# Reading a nanobody interface on a phage protein

The surface this nanobody covers on its target, a phage protein, is mostly helical, with an adjoining loop. It mixes aromatic and aliphatic side chains with polar and charged ones.

Target sequence: MNIMQFKSLLKSMYEETKQNDPIVANVYIEIGWAVNRLLDNNELSPFDDYDRVEEKIMNEINWKKTHIKEC

Starting nanobody: EVQLVESGGGVVQPGGSLRLSCAASGFTISRVSLYWYRQAAGIERELIASILKNGNIQYVDSVKGRFTISRDNSENTMYLQMNSLRAEDTGLYYCAAEDKRGRRKQWFDDLYWGQGTLVTVSS

Folding the sequences together gives this model.
Amino acid sequence: MNIMQFKSLLKSMYEETKQNDPIVANVYIEIGWAVNRLLDNNELSPFDDYDRVEEKIMNEINWKKTHIKEC
Amino acid sequence: EVQLVESGGGVVQPGGSLRLSCAASGFTISRVSLYWYRQAAGIERELIASILKNGNIQYVDSVKGRFTISRDNSENTMYLQMNSLRAEDTGLYYCAAEDKRGRRKQWFDDLYWGQGTLVTVSS
């Protein structure tokens, strides 16, 4: 699936979980913001295959966790 | 009110050309990412071209070298120039925009959609 399809899936998973599982819903929010930051920085393309860029997305999430440790 | 209006669709022979327009109102196209999608009968919408708010342009492989996305910020309009059209290009073409300025604000980008313009490539 491309990045635009992945973002649509994230929205669906957030909507399904936001009332009954807010911890899981928050994970979808964090992933969604990481994807948006990478798109804004030209580090992702809307046409990228999620399976090929999964590690890049996960690394972006971990980098933002530095707001807990370094900020 | 955010609105997108496509135009320029029609019937064309294989090898022909069409230029699609997407006139935007309610937001400034230079500040958002813009997309062209198409949908053939019985198939999900396919992303075919993008121009991101940072200016980066990308295409799906099947249209590279034949289609050109562009925008005219002074007319607040996006275009899709389609050359060397083939039968498989037949479908309903939609423009879409991210980073809405409407009333709903969400952590994820919403896509605003036009109503579509029909392109038929037939002999």
């Amino acid at each position: 699936m491309n990045i635009m399809q992945f973002k649509s899936l994230l929205k669906s998973m957030y909507e399904e979980t936001k009332q009954n599982d807010p911890i899981v819903a928050n994970v979808y929010i964090e992933i969604g913001w990481a994807v948006n930051r990478l798109l804004d920085n030209n580090e992702l393309s809307p046409f990228d295959d999620y399976d090929r860029v999964e590690e890049k997305i996960m690394n972006e999430i971990n980098w933002k966790k530095t707001h807990i440790k370094e900020c | 009110e955010v609105q997108l209006v496509e135009s320029g669709g029609g019937v064309v022979q294989p090898g022909g050309s069409l230029r699609l327009s997407c006139a935007a109102s309610g937001f400034t196209i230079s500040r958002v990412s813009l997309y062209w999608y198409r949908q053939a009968a019985g198939i999900e919408r396919e992303l075919i071209a993008s121009i991101l708010k940072n200016g980066n342009i990308q295409y799906v492989d099947s249209v590279k070298g034949r289609f050109t996305i562009s925008r005219d910020n002074s007319e607040n309009t996006m275009y899709l120039q389609m050359n060397s059209l083939r039968a498989e290009d037949t479908g309903l073409y939609y423009c879409a925009a991210e980073d809405k300025r409407g009333r709903r604000k969400q952590w994820f980008d919403d896509l605003y959609w036009g109503q579509g313009t029909l392109v038929t490539v037939s002999s």

All structures and changes in binding described here are computed predictions, with nothing measured. Residues are numbered sequentially along each chain, without an antibody numbering scheme.

At the start, the binder's CDR2 loop and nearby framework meet the target from Asp40 to Phe47, while CDR3 lies across the helices bearing Lys7, Lys11, Tyr14 and Trp33. Each candidate is made from the running best and compared with it, and its mutations carry forward only if it takes that place.

## Glutamine 58 to aspartate

Gln58, in the binder's CDR2, rests against Phe47 in the target loop. With aspartate here, predicted binding is much stronger, and this candidate becomes the running best.

Asp58 keeps the Phe47 contact and adds a hydrogen bond to target Ser45, while binder Asn54 gains one to the backbone of target Leu39. A carboxylate is a good partner for a serine hydroxyl, and the shorter side chain may also let CDR2 settle more snugly.

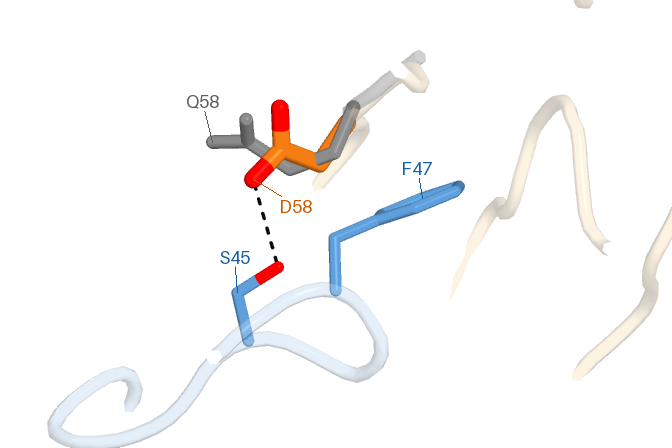
Glutamine 58 (gray, old) to aspartate (orange, new), with target Ser45 and Phe47 in blue. Dashes in these pictures mark polar contacts in a single prediction; only those that persist from model to model count as bonds in the text.

## Phenylalanine 108 to proline

In the running best, Phe108 of CDR3 leans on target Tyr14. Proline scores about the same and is not kept.

Pro108 lies against target Gly32 and Trp33 instead. Binder Gln106 gains a backbone hydrogen bond to Trp33, and Asp109 bonds to target Lys7 and Asn36, but binder Trp107 loses Trp33. The rearrangement looks like an even trade.

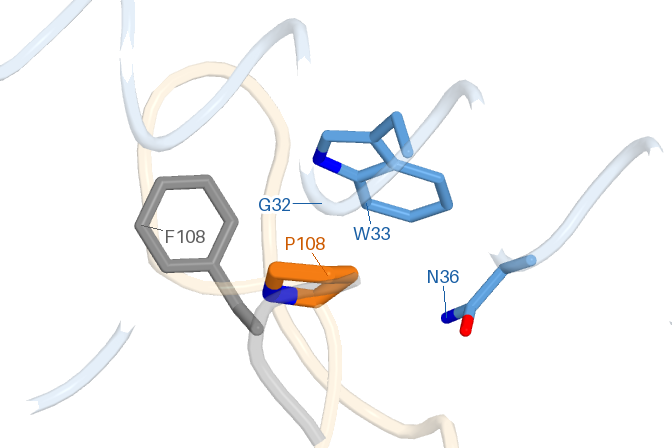
Phenylalanine 108 to proline, with the old binder laid onto the new pose beside target Gly32, Trp33 and Asn36.

## Leucine 52 to isoleucine, lysine 53 to methionine, asparagine 56 to histidine, tyrosine 59 to leucine

Within CDR2, Leu52 contacts target Pro46 and Asn56 contacts Asn42, while Lys53 and Tyr59 only graze Asp40 and Phe47, respectively. Together these mutations are expected to reduce affinity sharply, and they are dropped.

Ile52 leaves Pro46 to join His56 against Asn42, Met53 has no stable partner, and Leu59 stays marginal. Binder Asn54 loses its hydrogen bonds to target Leu39, Asp40 and Asn42. CDR2 probably sits less well as a whole, though no single mutation can be blamed.

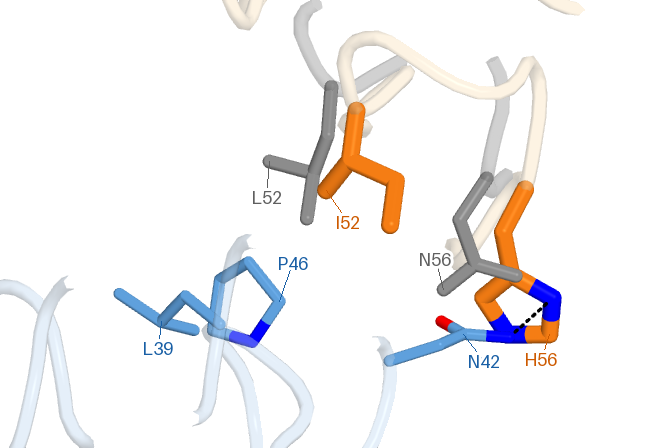
Leucine 52 to isoleucine and asparagine 56 to histidine, with target Leu39, Asn42 and Pro46.

## Tyrosine 35 to phenylalanine, asparagine 54 to glycine, tyrosine 59 to phenylalanine, glutamine 106 to tyrosine

Tyr35 of CDR1 covers target Met4 and Pro46, and binder Asn54 hydrogen-bonds to Asn42 and the backbone of Leu39 and Asp40. Binder Tyr59 and Gln106 merely brush Phe47 and Asn36, respectively. Predicted binding is essentially unchanged, so the running best stands.

Both phenylalanines keep the old contacts. Gly54 gives up the hydrogen bonds, whereas Tyr106 lies against target Tyr14 and Ile29 and hydrogen-bonds to the former. Gains may offset losses here.

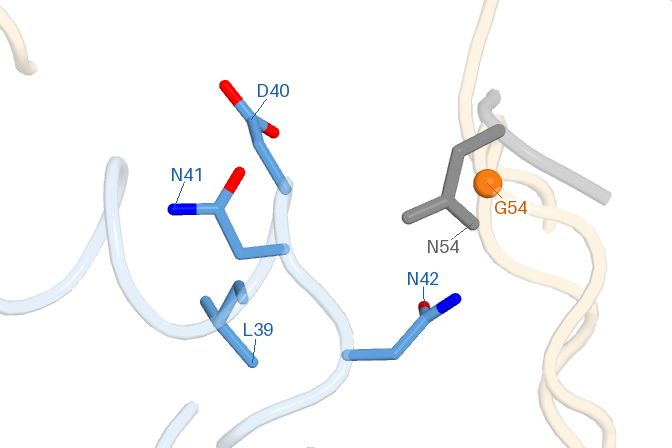
Asparagine 54 to glycine, with target Leu39, Asp40, Asn41 and Asn42.

## Serine 33 to asparagine, lysine 100 to threonine, arginine 103 to proline, phenylalanine 108 to proline

Binder Ser33 in CDR1, and Lys100 and Arg103 in CDR3, make no lasting contact with the target, while Phe108 meets Tyr14. The calculation favors this combination, which becomes the running best.

Thr100 now touches target Asn36, Pro103 skims Trp33, and Asn33 remains unengaged. Pro108 moves onto target Gly32 and Trp33 with the same neighboring changes as before, and binder Asp110 loses its salt bridge to Lys11. Since Pro108 alone makes little difference, the gain presumably needs one or more of its companions. The prolines may restrain CDR3 in a useful shape, or threonine may fit better than lysine.

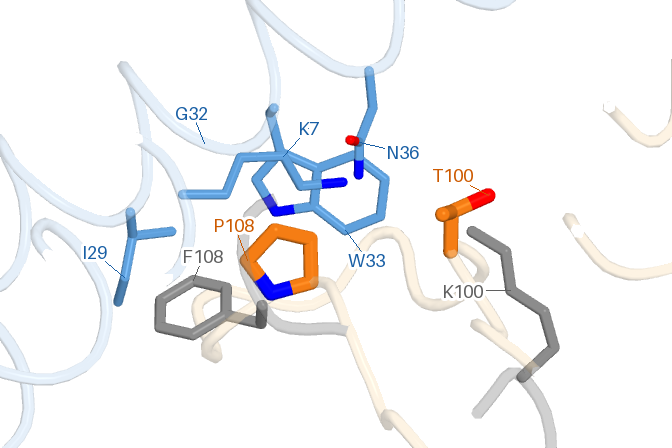
Phenylalanine 108 to proline and lysine 100 to threonine, with the old binder laid onto the new pose near target Lys7, Gly32, Trp33 and Asn36.

## Proline 108 to isoleucine

Binder Pro108 now sits over target Gly32 and Trp33. Isoleucine scores level with it, and proline stays.

Ile108 keeps only the Trp33 contact. Binder Arg104 also reaches Trp33 and Asp110 regains its salt bridge, while Gln106 loses its backbone hydrogen bond. These shifts appear to cancel.

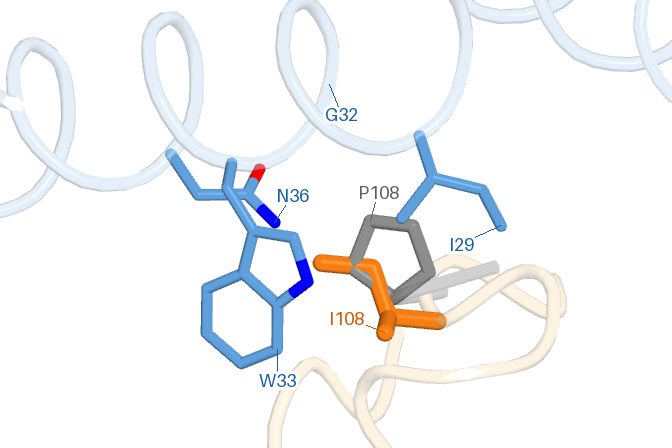
Proline 108 to isoleucine, with target Ile29, Gly32, Trp33 and Asn36.

## Tyrosine 59 to phenylalanine

Tyr59 of CDR2 lies at the fringe of target Phe47. Removing its hydroxyl leaves the modelled interaction about as strong as before. Phe59 is equally peripheral, suggesting that the hydroxyl contributes little.

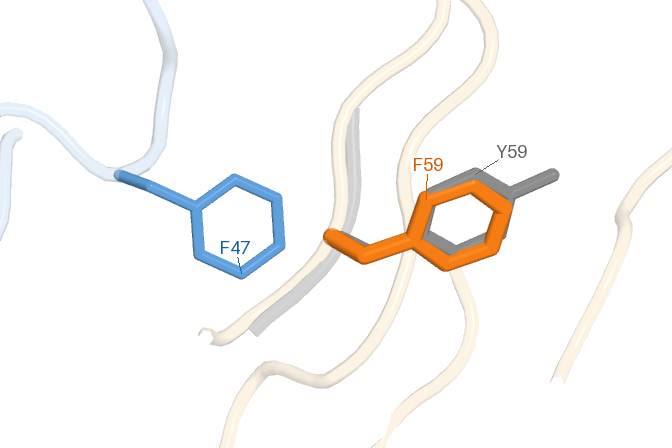
Tyrosine 59 to phenylalanine, beside target Phe47.

## Aspartate 109 to leucine

Asp109 of CDR3 forms a salt bridge with target Lys7 and a hydrogen bond with Asn36. The calculation has no clear preference between it and leucine, so aspartate remains.

Leu109 lies along Lys7, and binder Trp107 picks up target Tyr28. Lysine has a long hydrocarbon stem, so nonpolar contact may substitute for the charge pair.

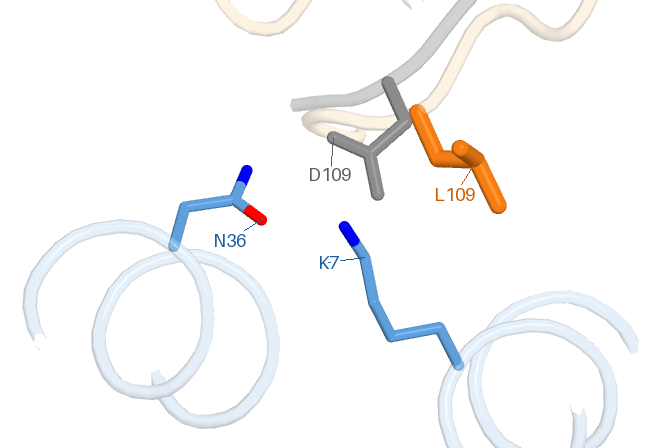
Aspartate 109 to leucine, with target Lys7 and Asn36.

## Tyrosine 59 to histidine

Here binder Tyr59, with its glancing contact to target Phe47, gives way to a smaller polar ring. Predicted affinity hardly moves. His59 engages Phe47 no more closely, as fits a position on the edge of the interface.

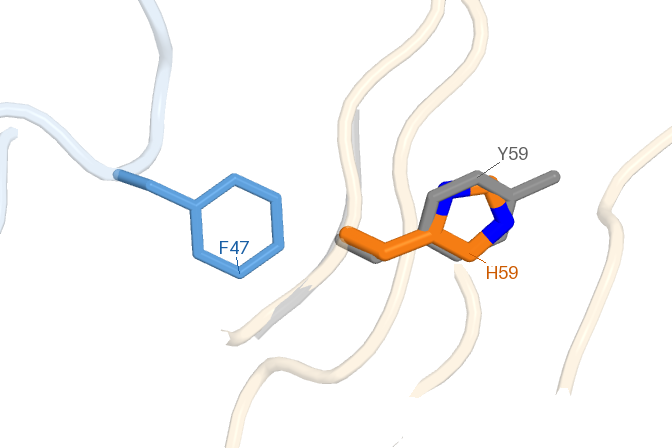
Tyrosine 59 to histidine, beside target Phe47.

## Threonine 100 to arginine

Thr100 of CDR3 rests on target Asn36. The arginine candidate scores about even with the running best and is set aside.

Arg100 keeps that contact and forms a salt bridge with target Asp40, but also brings positive charge near Lys7. Repulsion, along with the loss of binder Gln106's backbone hydrogen bond, may cancel the attraction.

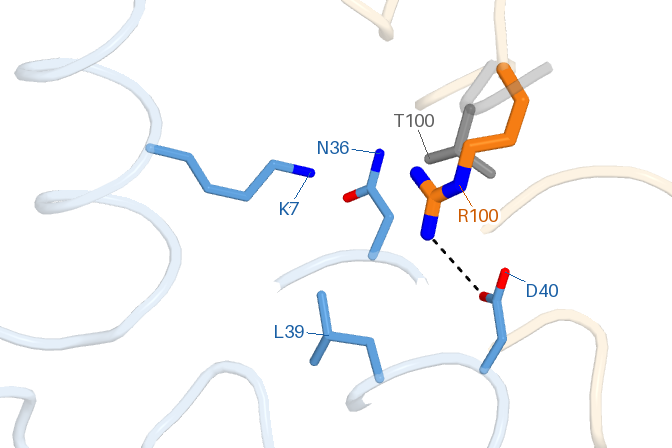
Threonine 100 to arginine, with target Lys7, Asn36, Leu39 and Asp40.

## Proline 108 to alanine

This mutation removes the binder ring that covers target Gly32 and Trp33. No appreciable change in affinity is expected, and proline is retained.

Ala108 still meets Trp33, although binder Trp107 loses Gly32. A small nonpolar side chain seems sufficient, which argues against any strict need for proline's rigidity here.

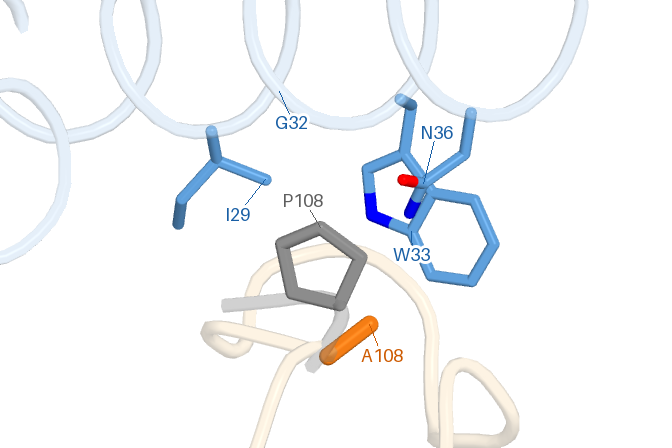
Proline 108 to alanine, with target Ile29, Gly32, Trp33 and Asn36.

## Lysine 53 to arginine

In the running best, Lys53 of CDR2 only just reaches target Asp40. With arginine, predicted binding holds steady, so lysine stays.

Arg53 makes a salt bridge to Asp40, while binder Trp107 loses target Gly32. Charged groups must shed water to pair, which may explain why the bridge brings no net benefit.

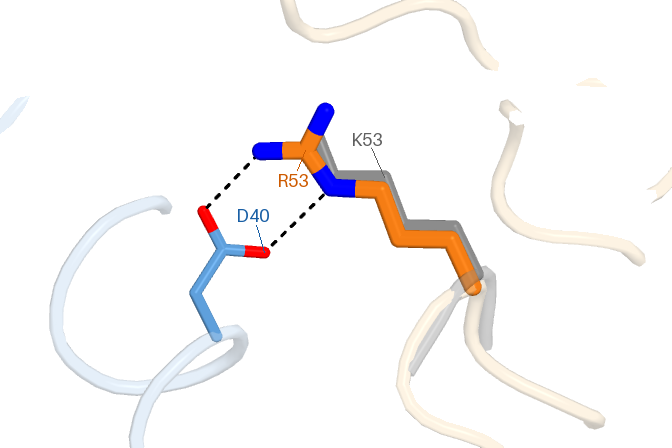
Lysine 53 to arginine, with target Asp40.

## Leucine 52 to aspartate

Leu52 of CDR2 nestles against target Leu39 and Pro46. The modelled interaction gets weaker with aspartate, and the mutation is discarded.

Asp52 retains only a faint contact with Leu39. Binder Ser50 also loses Pro46, and Asn54 loses hydrogen bonds to Leu39 and Asn42. A charge probably suits this nonpolar patch poorly. The earlier candidate containing Ile52 also loses Pro46, consistent with leucine's shape mattering too.

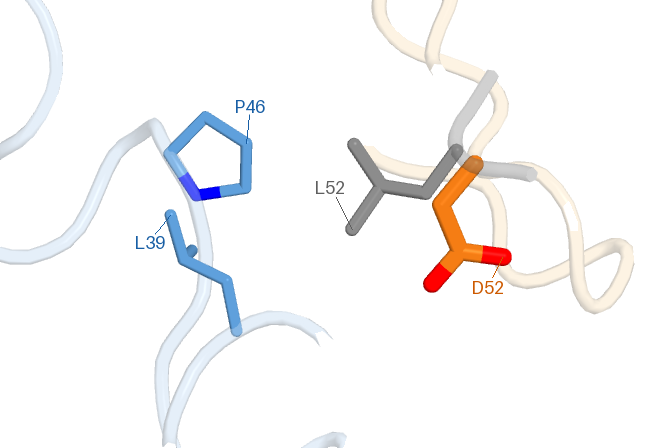
Leucine 52 to aspartate, with target Leu39 and Pro46.

## Glutamine 106 to glutamate

Gln106 of CDR3 hydrogen-bonds through its backbone to target Trp33. Glutamate is neither favored nor disfavored by the calculation.

Glu106 lacks that bond and sits loosely near target Tyr14, Ile29 and Trp33, so the bond appears dispensable.

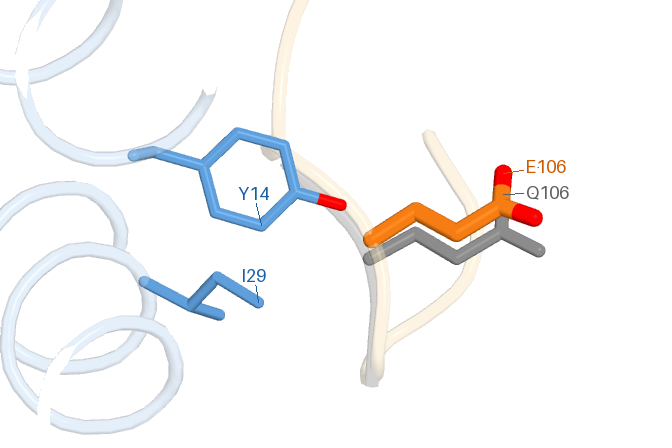
Glutamine 106 to glutamate, with target Tyr14 and Ile29.

## Serine 50 to asparagine, asparagine 56 to serine, arginine 101 to lysine, glycine 102 to proline

In CDR2, Ser50 touches target Pro46 and Asn56 hydrogen-bonds to Asn42. In CDR3, Arg101 has no regular partner and Gly102 grazes target Trp33. The set scores much like the running best and is not carried forward.

Asn50 and Ser56 preserve the old interactions, and Lys101 and Pro102 lightly touch Trp33. Binder Thr100 shifts from Asn36 to Trp33, joined there by Pro103. The replacements seem to do equivalent work.

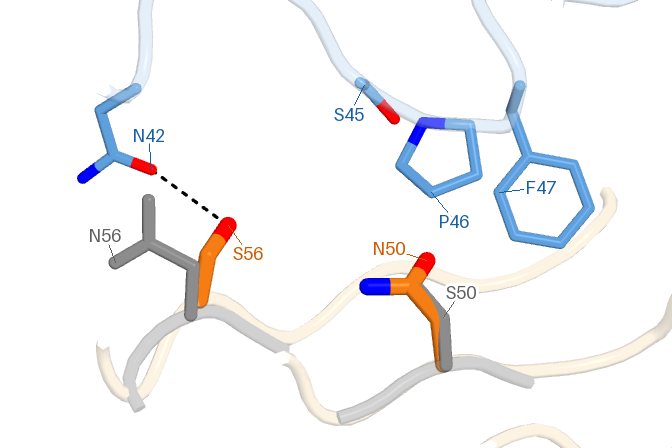
Serine 50 to asparagine and asparagine 56 to serine, with target Asn42, Ser45, Pro46 and Phe47.

## Arginine 31 to serine, lysine 53 to arginine, glutamine 106 to arginine, proline 108 to isoleucine

Arg31 of CDR1 has no settled contact, and binder Lys53 skims target Asp40. Binder Gln106 bonds to Trp33, while Pro108 covers Gly32 and Trp33. Computed binding is similar after these mutations, leaving the running best in place.

Arg53 pairs with Asp40 and binder Asp110 with Lys11, but Arg106 and Ile108 hold Trp33 only loosely, and Ser31 stays free. Added charge pairs may simply balance the looser fit.

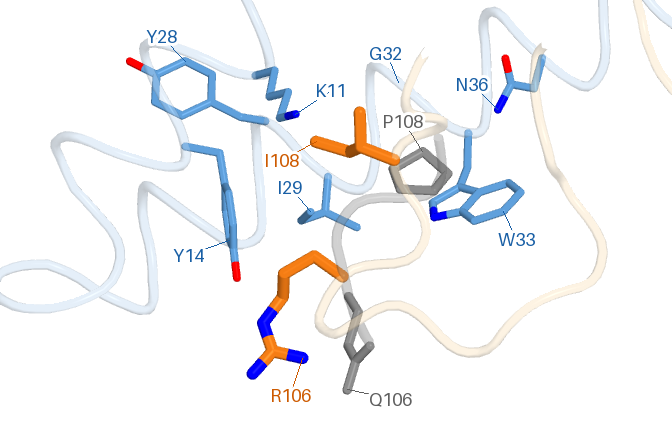
Proline 108 to isoleucine and glutamine 106 to arginine, with target residues including Tyr14, Ile29, Gly32 and Trp33.

## Tryptophan 107 to tyrosine

Trp107 of CDR3 sits among the target's helical residues Leu10, Lys11, Tyr14, Ile29 and Gly32. Tyrosine is expected to enhance affinity, and this candidate becomes the running best.

Tyr107 keeps most of those neighbors, exchanges Gly32 for Tyr28, and hydrogen-bonds to the backbone of Lys11. Elsewhere, binder Thr100 bonds to Asp40 and Asp110 regains Lys11, while Asp109 loses its polar contacts and Asn54 its bond to Asn42. The likely advantage is a ring that fills the nonpolar site while offering a hydroxyl to the target backbone.

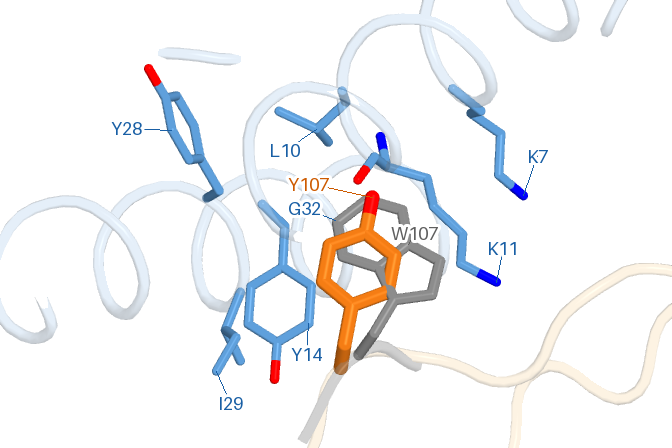
Tryptophan 107 to tyrosine, with target residues including Leu10, Lys11, Tyr14, Tyr28 and Ile29.

## Aspartate 110 to tryptophan

Asp110 of CDR3 lies against target Lys11 and forms a salt bridge with it. The tryptophan candidate scores below the running best and is not kept.

Trp110 finds no consistent partner, and binder Leu111 loses target Met4. Because the bridge comes and goes in other candidates without tracking their outcomes, poorly accommodated bulk may matter as much as the lost charge.

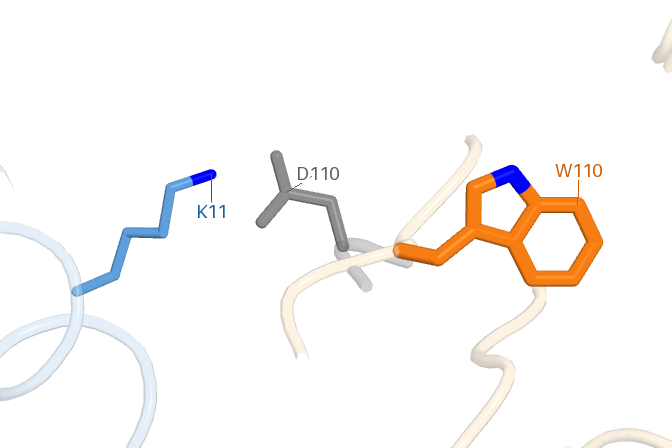
Aspartate 110 to tryptophan, with target Lys11.

## The resulting design and what this target wants

The overall best is the tryptophan 107 to tyrosine candidate, which also inherits Asn33, Asp58, Thr100, Pro103 and Pro108. Its predicted binding is far stronger than the starting nanobody's, and its interface is modelled with confidence.

Final nanobody: EVQLVESGGGVVQPGGSLRLSCAASGFTISRVNLYWYRQAAGIERELIASILKNGNIDYVDSVKGRFTISRDNSENTMYLQMNSLRAEDTGLYYCAAEDTRGPRKQYPDDLYWGQGTLVTVSS

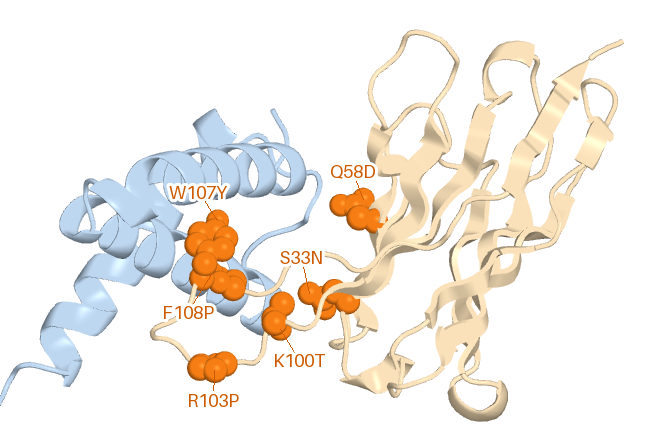
The whole final complex, with the target pale blue, the binder pale orange and side chains that differ from the start as orange spheres.

Along the target loop, the predictions favor aspartate at binder position 58, bonding to Ser45 beside Phe47, and leucine at 52 against Pro46. Binder Tyr35, Leu47 and Val60 add nonpolar cover around this loop, and Asn54 and Asn56 supply hydrogen bonds, though none of these is tested alone.

On the helices, the predictions favor tyrosine over tryptophan at binder position 107, combining aromatic contact with a hydrogen bond, and aspartate over tryptophan at 110, facing target Lys11. Binder Asn33, Thr100, Pro103 and Pro108 are favored as a group, although position 108 accepts several nonpolar side chains.

Binder positions 53, 59, 106 and 109 tolerate the single mutations tried, and extra salt bridges to target Asp40 bring no predicted gain. What the calculation disfavors is negative charge at 52, a bulky aromatic at 110, and the combined CDR2 changes that pull residue 52 away from target Pro46.